# Shaping a minibinder against a RiboL-PSP-HEPN domain-containing protein

The target, a RiboL-PSP-HEPN domain-containing protein: MPETKTHQRFRSRAEQLEMYLEAMDAAARVTFNMLGHKEHEGKNVDDALPIKCDNYTRLNHPVSHRSRVYNYCRSKNTLSAIVEVFGFFSEYMRDVLKEIYITNPMAVVGKSNKQLNLTFTDISKFVTLNELHKKMVDDVFRSIEDERSTIKLIDRILKDTGANISSADKGSVLPYLELRHLIIHNNSKVDRAFEDKYGALFSLKAGDKVPSKFNVADTAIEKIIPFIKKVDSEFIRLSLVSAI

The starting binder, 94 residues long: SELNKVHNAIEKIVEEEVEETDETFKKKFEKNDKLLQKGIKVYKKELKELKKNGTEKEIKKLKRDFDEFLFGAELVYQQLKLQYKEYQERKAAS

The predicted pose of the binder on its target:
């Protein structure tokens, strides 16, 4: 199936992340359940584990405390995966835009009022026109740093290129992309704006913690992967980028 | 979904900031059990509906969500037991 090199990189990273998330969740569940066996009552975790724990100084606590540890582990894995898949999403969009811009720079520049300020030293470093185009794309992207700006950039690219990506397709990924904003910028708490747009989808209200359940992170990855595939396929169909 | 609402409610039990007494812990344990039973009932209802009108993908997702719910309920139960034990230790030390 045709895909860009940029998409191949994204797909590989996203699949590895999903494998990591599943492996760590399974390990946490197995360990939590094993530590709950009657034969381990009264033991410390480092005595109950069937491995050498000499270097695990934080495991010298009773098995009765295991819920505290494994709640933390699952929460950490879930929230980290949501942030990381957003990172992969953002890198894909930035890199595919650079590829489009190298091939057809006026699709981006013609819609921008930005001025490019170059010193003579800067100009002397550009060997090819492609290097200047990459600088122009980097400058556009440098002014957009949050998830909301990334979403507007997606819409701009899709509009400017004529890519046929439905509102339903965008709507399937936006809620999960917005979770990253809450995690990073709102102390993992739902705000009123998120509740108004997506509260019903997640059964959340303003002030609630972002859900740190395995299935939330798994669904985020599951929604983002096919969306990026559709975007990549449209850019190939439109001859804006080359398949490998 | 209605199962997600029950799951969210069960996870909030350990975060409730109420005065710690034998009675308040008893109420938290009872609430956990009631929400667990409600989640089981909701799952069975939603599964029956999806078997009539749903896709295999939707059924797999519901089964995944229920498995996550059952594990979450067990985590909450074990955390409540830990909180109660720590409360008893503080009470005995005073």
């Amino acid at each position: 199936m045709p895909e860009t090199k940029t998409h191949q990189r994204f797909r590989s990273r996203a699949e590895q992340l999903e494998m990591y998330l599943e492996a760590m969740d399974a390990a946490a569940r197995v360990t939590f359940n094993m530590l709950g066996h009657k034969e381990h009552e009264g033991k410390n975790v480092d005595d109950a584990l069937p491995i050498k724990c000499d270097n695990y100084t934080r495991l010298n606590h009773p098995v009765s405390h295991r819920s505290r540890v494994y709640n933390y582990c699952r929460s950490k894995n879930t929230l980290s995966a949501i942030v990381e898949v957003f990172g992969f999403f953002s890198e894909y969009m930035r890199d595919v835009l650079k590829e489009i811009y190298i091939t057809n720079p006026m699709a981006v520049v013609g819609k921008s009022n930005k001025q490019l300020n170059l010193t003579f030293t800067d100009i002397s470093k550009f060997v090819t026109l492609n290097e200047l185009h990459k600088k122009m794309v980097d400058d556009v992207f440098r002014s957009i740093e949050d998830e909301r700006s990334t979403i507007k950039l997606i819409d701009r690219i899709l509009k400017d290129t004529g890519a046929n990506i439905s509102s339903a397709d965008k709507g399937s990924v936006l809620p999960y992309l917005e979770l990253r904003h809450l995690i990073i910028h709102n102390n993992s708490k739902v705000d009123r704006a998120f509740e108004d747009k997506y509260g019903a989808l997640f059964s959340l209200k303003a002030g609630d913690k972002v859900p740190s359940k395995f299935n939330v992170a798994d669904t985020a990855i599951e929604k983002i992967i096919p969306f990026i595939k559709k975007v990549d396929s449209e850019f190939i169909r439109l001859s804006l980028v080359s398949a490998i | 979904s209605e199962l997600n609402k029950v799951h969210n409610a069960i996870e909030k039990i350990v975060e409730e900031e109420v005065e710690e007494t034998d009675e308040t812990f008893k109420k938290k344990f009872e609430k956990n059990d009631k929400l667990l039973q409600k989640g089981i009932k909701v799952y069975k209802k939603e599964l029956k509906e999806l078997k009539k009108n749903g896709t295999e993908k939707e059924i797999k997702k519901l089964k995944r969500d229920f498995d996550e719910f059952l594990f979450g309920a067990e985590l909450v139960y074990q955390q409540l037991k830990l909180q109660y034990k720590e409360y008893q230790e503080r009470k005995a030390a005073s």

The site combines helical surface with a loop and is rich in charge. Binder helix 1 lies along the target loop that carries F202, S203, D208, K209 and K213. Helix 3 runs from the target's acidic D218 and E222, past R29 and the aromatic F32, to H65 and R68.

All structures and outcomes here are predictions, and none rests on a binding measurement. Each step mutates the best design so far, called the template, and is compared with it. Mutations always refer to the binder.

## Step 1: R64Y and F71E

Binder R64 forms salt bridges with target D218 and E222, while F71 rests against target R29, F32 and R74. With tyrosine and glutamate in their places, the design ranks far worse and has no reliable pose. Losing the charge pairing, or putting a carboxylate beside an aromatic ring, could each be responsible. The starting design remains the template.

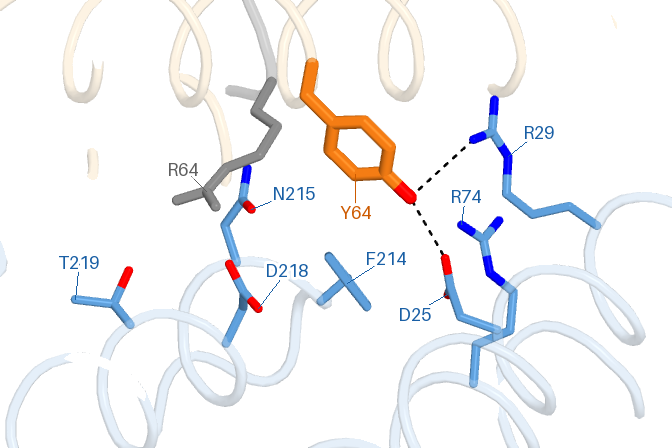
R64Y near target D218 and N215, with the old side chain gray, the new one orange and target residues blue. Throughout, dashed lines are the polar contacts of just the one model drawn; a bond that most other predictions lack is treated as absent in the text.

## Step 2: N8S and K61F

Binder N8 hydrogen-bonds to target K213 and the backbone of F202 and S203; K61 only grazes target T219. Predicted binding is essentially unchanged, and the template stays. S8 hardly reaches the loop, but F61 leans on target E222 and binder E11 gains a salt bridge to K213. Either the asparagine's bonds are dispensable or these gains offset them.

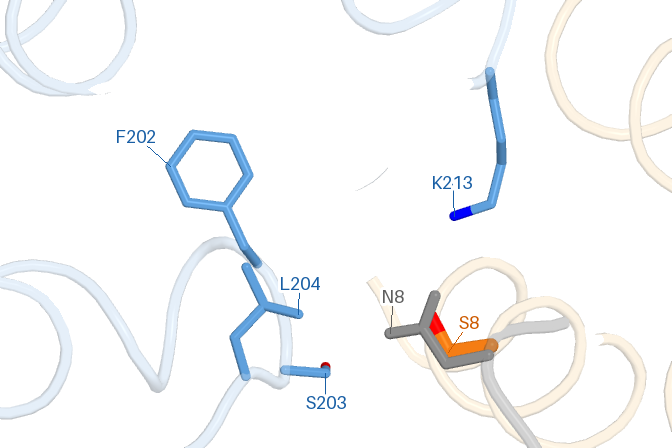
N8S beside target F202, S203 and K213.

## Step 3: Q78G and L82F

Binder Q78 lies against target F32, and L82 against target H65 and R68. Computed binding goes down, the pose becomes uncertain, and neither mutation is kept. Glycine removes a packing side chain and tends to destabilize helices, while phenylalanine may be too bulky for the leucine's place.

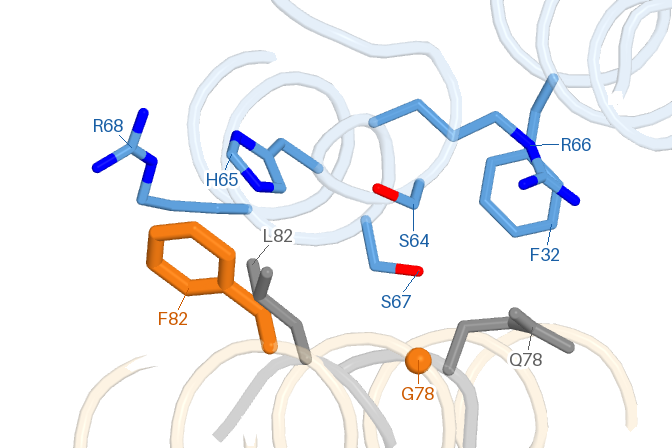
Q78G and L82F with target F32, H65 and R68.

## Step 4: E11R, D65E, E68F and F71M

Binder E11 touches target K213, and D65 hydrogen-bonds to target N215. E68 pairs with target R29 and R74 and bonds to the F214 backbone, close to the F71 ring. By the model, this variant is far less likely to bind, and it is dropped. No dependable pose emerges, but phenylalanine cannot make the polar bonds of E68, and R11 may repel the target lysine.

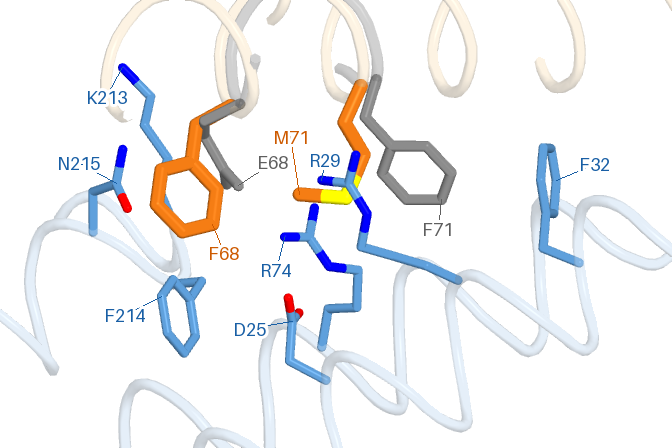
E68F and F71M, laid onto the earlier pose, near target R29, F32, R74 and F214.

## Step 5: E11Y, E15V, F71I and Q78M

Binder E11 and E15 meet target K213 and K209, the latter through a salt bridge; F71 and Q78 share target F32. The modelled interaction gets much weaker, with no settled pose, so the template stands. Branched isoleucine may poorly imitate a flat ring, though any of the mutations could contribute.

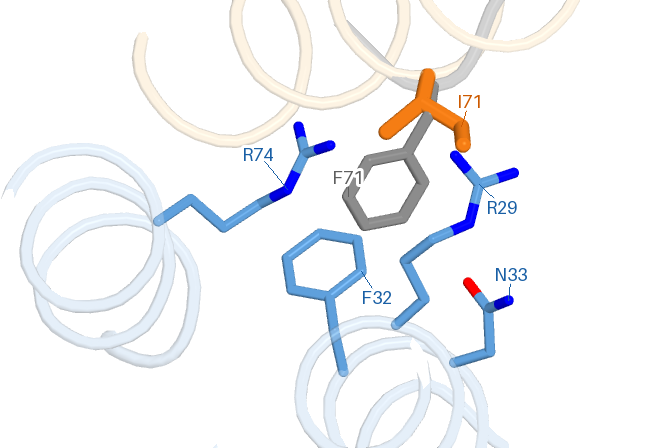
F71I, laid onto the earlier pose, among target R29, F32 and R74.

## Step 6: E11L and L75V

Binder E11 sits against target K213, and L75 against target F32 and N71. The design ranks better and becomes the template.

L11 still contacts K213, plausibly along the lysine's hydrocarbon stem. V75 keeps F32 and now meets target S67 and Y70. Elsewhere, binder E68 gains a hydrogen bond to the target N215 backbone, K5 reaches target S203, and F71 loses target R74. The smaller valine may let helix 3 settle differently, but the credit belongs to the pair.

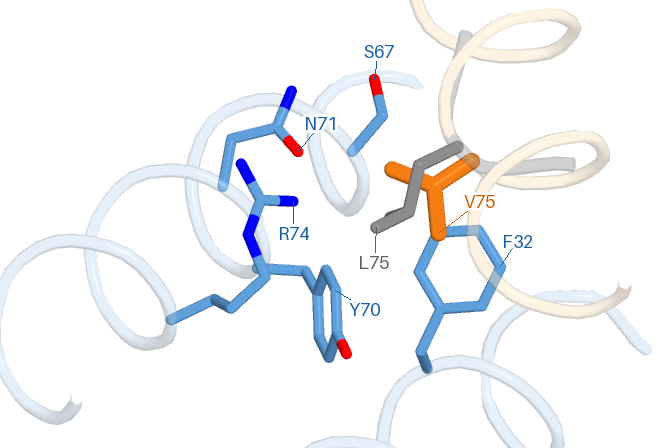
L75V with target F32, S67, Y70 and N71.

## Step 7: K61M, D67F, F71Y and E74I

Binder K61 and E74 only brush the target. D67 forms a salt bridge with target R29, and F71 now nestles among target R29, F32 and Y70. Predicted binding is sharply reduced, no pose is convincing, and the set is discarded. The lost salt bridge and an added hydroxyl in a packed spot are both plausible causes.

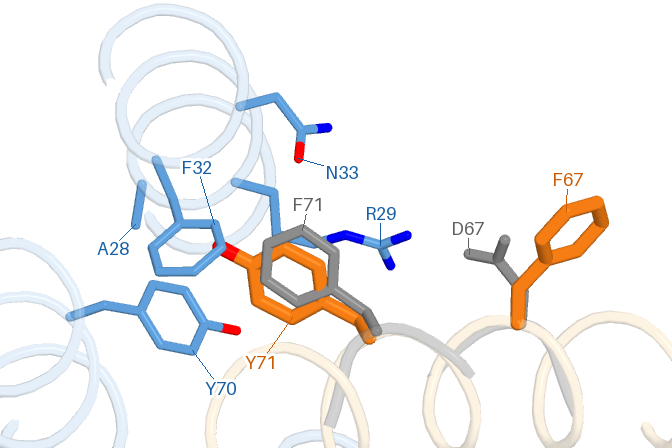
F71Y and D67F, laid onto the earlier pose, near target R29, F32 and Y70.

## Step 8: N4Y and N8L

Binder N4 skims target K213, while N8 bonds to that lysine and the target F202 backbone. The variant ranks far worse, without a trustworthy pose, and is set aside. Serine was tolerated at position 8 in step 2, so added bulk or hydrophobicity beside this polar loop may matter more than the missing bonds.

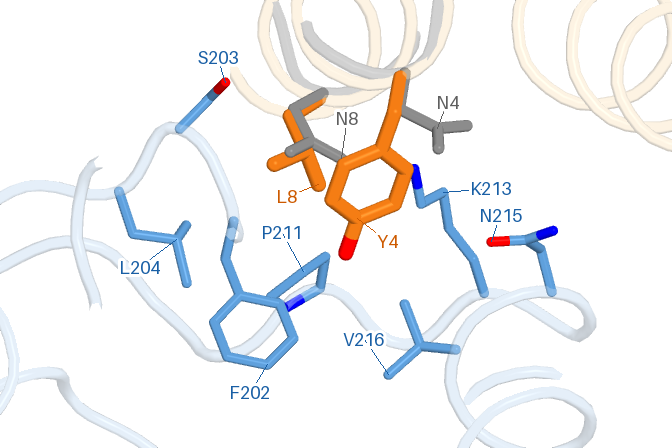
N8L and N4Y, laid onto the earlier pose, beside target F202, S203 and K213.

## Step 9: N4D, K5A, H7Y and G72Q

Binder N4 is at the edge of target K213, H7 lies against it, and K5 touches target S203. G72 has no lasting contact. Computed binding goes up, and all four mutations enter the template.

D4 makes a salt bridge with K213 and a hydrogen bond to target N215. Y7 keeps the lysine contact, A5 largely withdraws from S203, and Q72 bonds to target N71 and R74. An acid beside the lysine is an attractive explanation, although this step cannot separate the contributions.

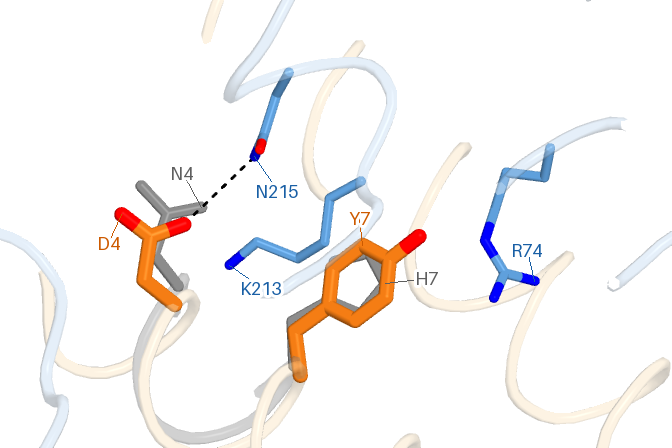
N4D and H7Y near target K213 and N215.

## Step 10: L11R, K12D, F71L and Q79R

Binder L11 touches target K213, K12 pairs with target D208, F71 rests by target F32, and Q79 now bonds to target N71. The modelled interaction weakens greatly and the pose is unresolved; nothing is carried forward. Besides losing the ring, the variant probably sets like charges together: D12 by D208, and R11 by K213.

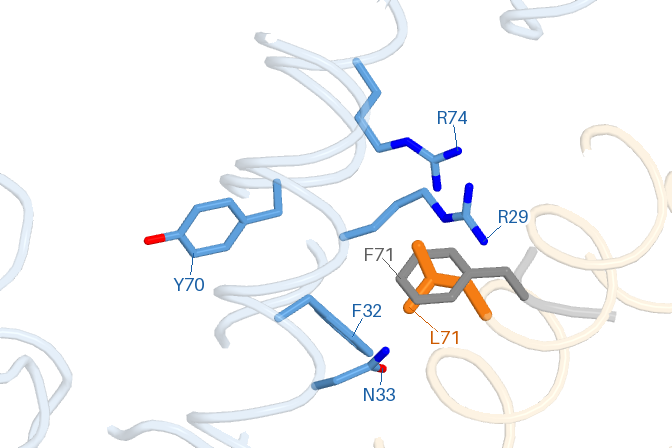
F71L among target R29, F32 and Y70.

## Step 11: E15Y, D65H, E68W and Q79V

Binder E15 and D65 now make only glancing contacts. E68 bonds to the backbone of target F214 and N215, and Q79 to target N71. This design is much less likely to bind, by the model, and is not kept. It has no clear pose, but a large indole seems ill suited to replace a carboxylate held against the backbone.

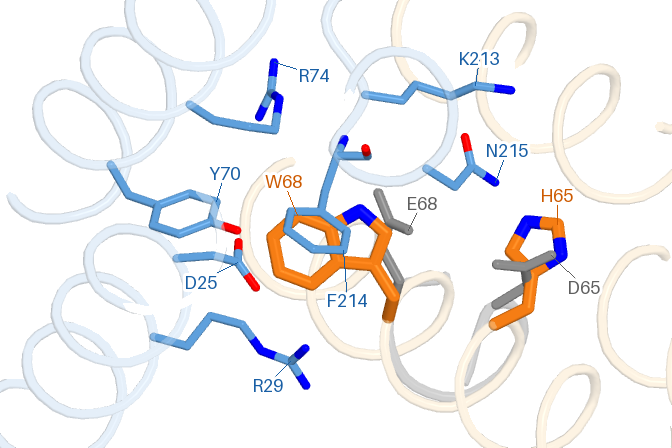
E68W and D65H, laid onto the earlier pose, near target F214 and N215.

## Step 12: D4E, L11I, E15R and F71Y

Binder D4 and L11 engage target K213, E15 grazes target K209, and F71 occupies its niche by target F32. Computed binding falls steeply, leaving no credible pose, and the template holds. Three mutations look conservative, yet tyrosine at 71 also featured in the decline of step 7. R15 may additionally repel K209.

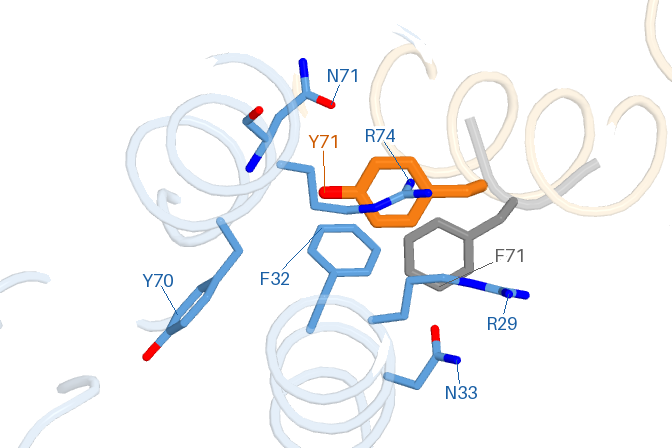
F71Y with target R29, F32 and Y70.

## Step 13: A5V, E15Q, R64F and D67Q

Binder A5 and E15 are marginal contacts, whereas R64 and D67 form salt bridges with target D218 and R29. The design ranks far worse and is dropped.

F64 lies against target F214, Q67 scarcely reaches R29, and V5 and Q15 stay peripheral. Binder E68 also loses target N215, and L11 loses K213. The new aromatic contact apparently cannot make up for the lost charge pairs.

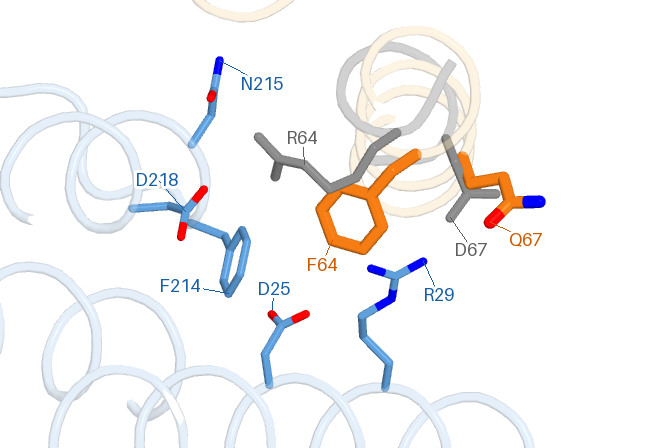
R64F and D67Q near target R29, F214 and D218.

## Step 14: Y7R and E68N

Binder Y7 lies along target K213, and E68 bonds to the backbone just beyond it. Predicted binding is greatly reduced, with no firm pose, so the template is retained. Asparagine is polar but shorter and uncharged, and may not reach the same backbone groups. R7 could also be repelled by the lysine.

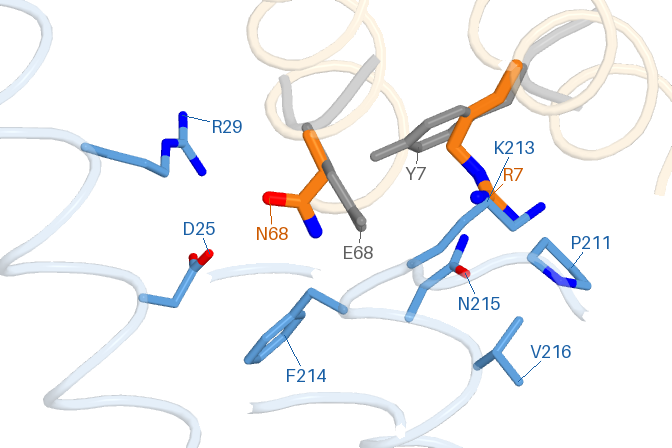
E68N and Y7R, laid onto the earlier pose, beside target K213, F214 and N215.

## Step 15: Y7H and Q72G

These mutations restore two starting residues, replacing Y7 at target K213 and Q72 at target N71 and R74. The design ranks about the same, and the template keeps Y7 and Q72. H7 still touches the lysine, while G72 makes no steady contact. The gain in step 9 therefore probably owes more to N4D, K5A or both.

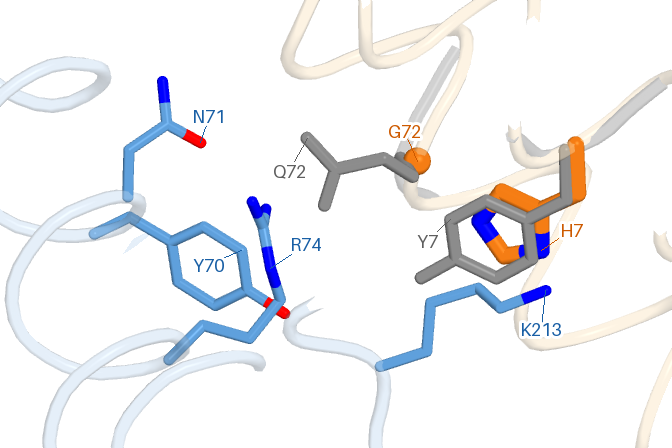
Y7H and Q72G with target N71, R74 and K213.

## Step 16: Q72N and V75L

Binder Q72 bonds to target N71 and R74, and V75 fits against target F32, S67 and Y70. The modelled interaction gets far weaker, and both mutations are rejected.

N72 keeps the bond to R74 and touches target K213; L75 trades S67 for N71 and R74. On helix 1, N8 loses its hydrogen bonds and L11 its contact with K213. Since glycine was tolerated at 72, the larger leucine may be shifting the binder, though an effect of asparagine is not excluded.

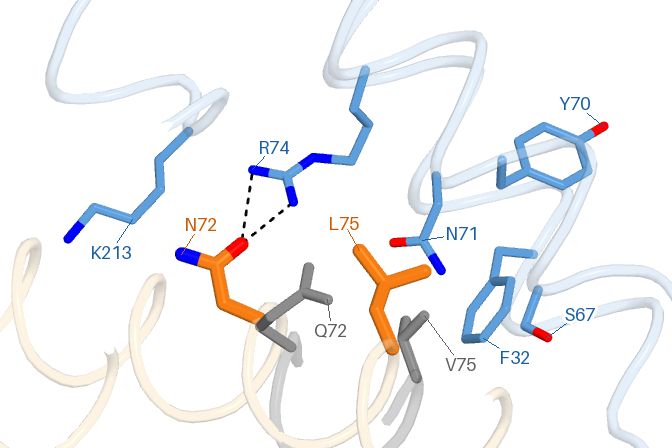
V75L and Q72N among target F32, S67, Y70, N71 and R74.

## Step 17: K61R and V76T

Binder K61 only brushes target T219, and V76 has no steady target contact. Predicted binding is improved, and this design becomes the template.

R61 forms a salt bridge with target E222, while T76 stays off the interface. Binder F71 adds target N33, and Q79 switches from target N71 to S67 and the R68 backbone. Arginine's reach toward the acidic patch is the likelier cause, though an indirect effect of threonine remains possible.

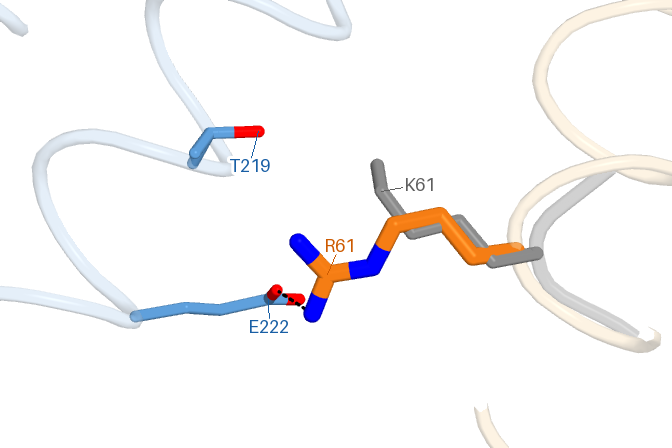
K61R near target T219 and E222.

## What the target asks of a binder

The design from step 17 is the best overall. It carries N4D, K5A, H7Y, E11L, K61R, G72Q, L75V and V76T, ranks far better than the start, and has a confidently predicted interface.

Its sequence: SELDAVYNAILKIVEEEVEETDETFKKKFEKNDKLLQKGIKVYKKELKELKKNGTEKEIKRLKRDFDEFLFQAEVTYQQLKLQYKEYQERKAAS

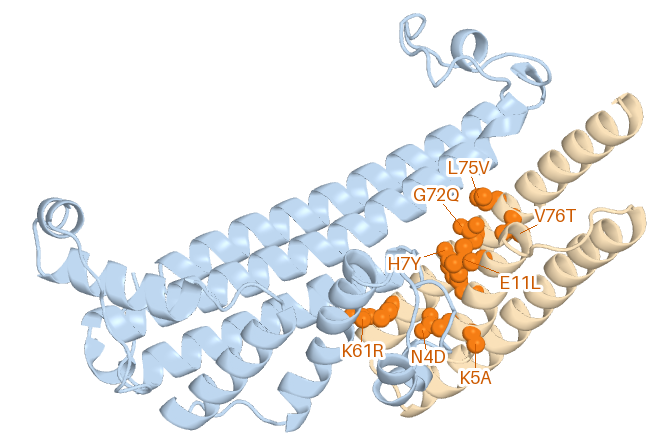
The final complex, with the target pale blue, the binder pale orange and side chains that differ from the start as orange spheres.

On helix 3, the predictions favor phenylalanine at 71 and a compact valine at 75 around target F32 and Y70, with Q78 and L82 extending the packing. Around these they favor matched charges: arginines at 61 and 64 for target E222 and D218, and acids at 67 and 86 for target R29 and R68. Glutamate at 68 suits the backbone of target F214 and N215. Every variant replacing binder R64, D67, E68 or F71 ranks far worse, although each also carries other mutations.

On helix 1, the predictions favor aspartate at 4 and leucine at 11 beside target K213, a small polar residue at 8, and lysine at 12 opposite target D208. Binder positions 7 and 72 show some latitude. The changes to avoid appear to be like charges facing the target loop, aromatic rings in place of salt bridges or backbone hydrogen bonds, and extra bulk at 75.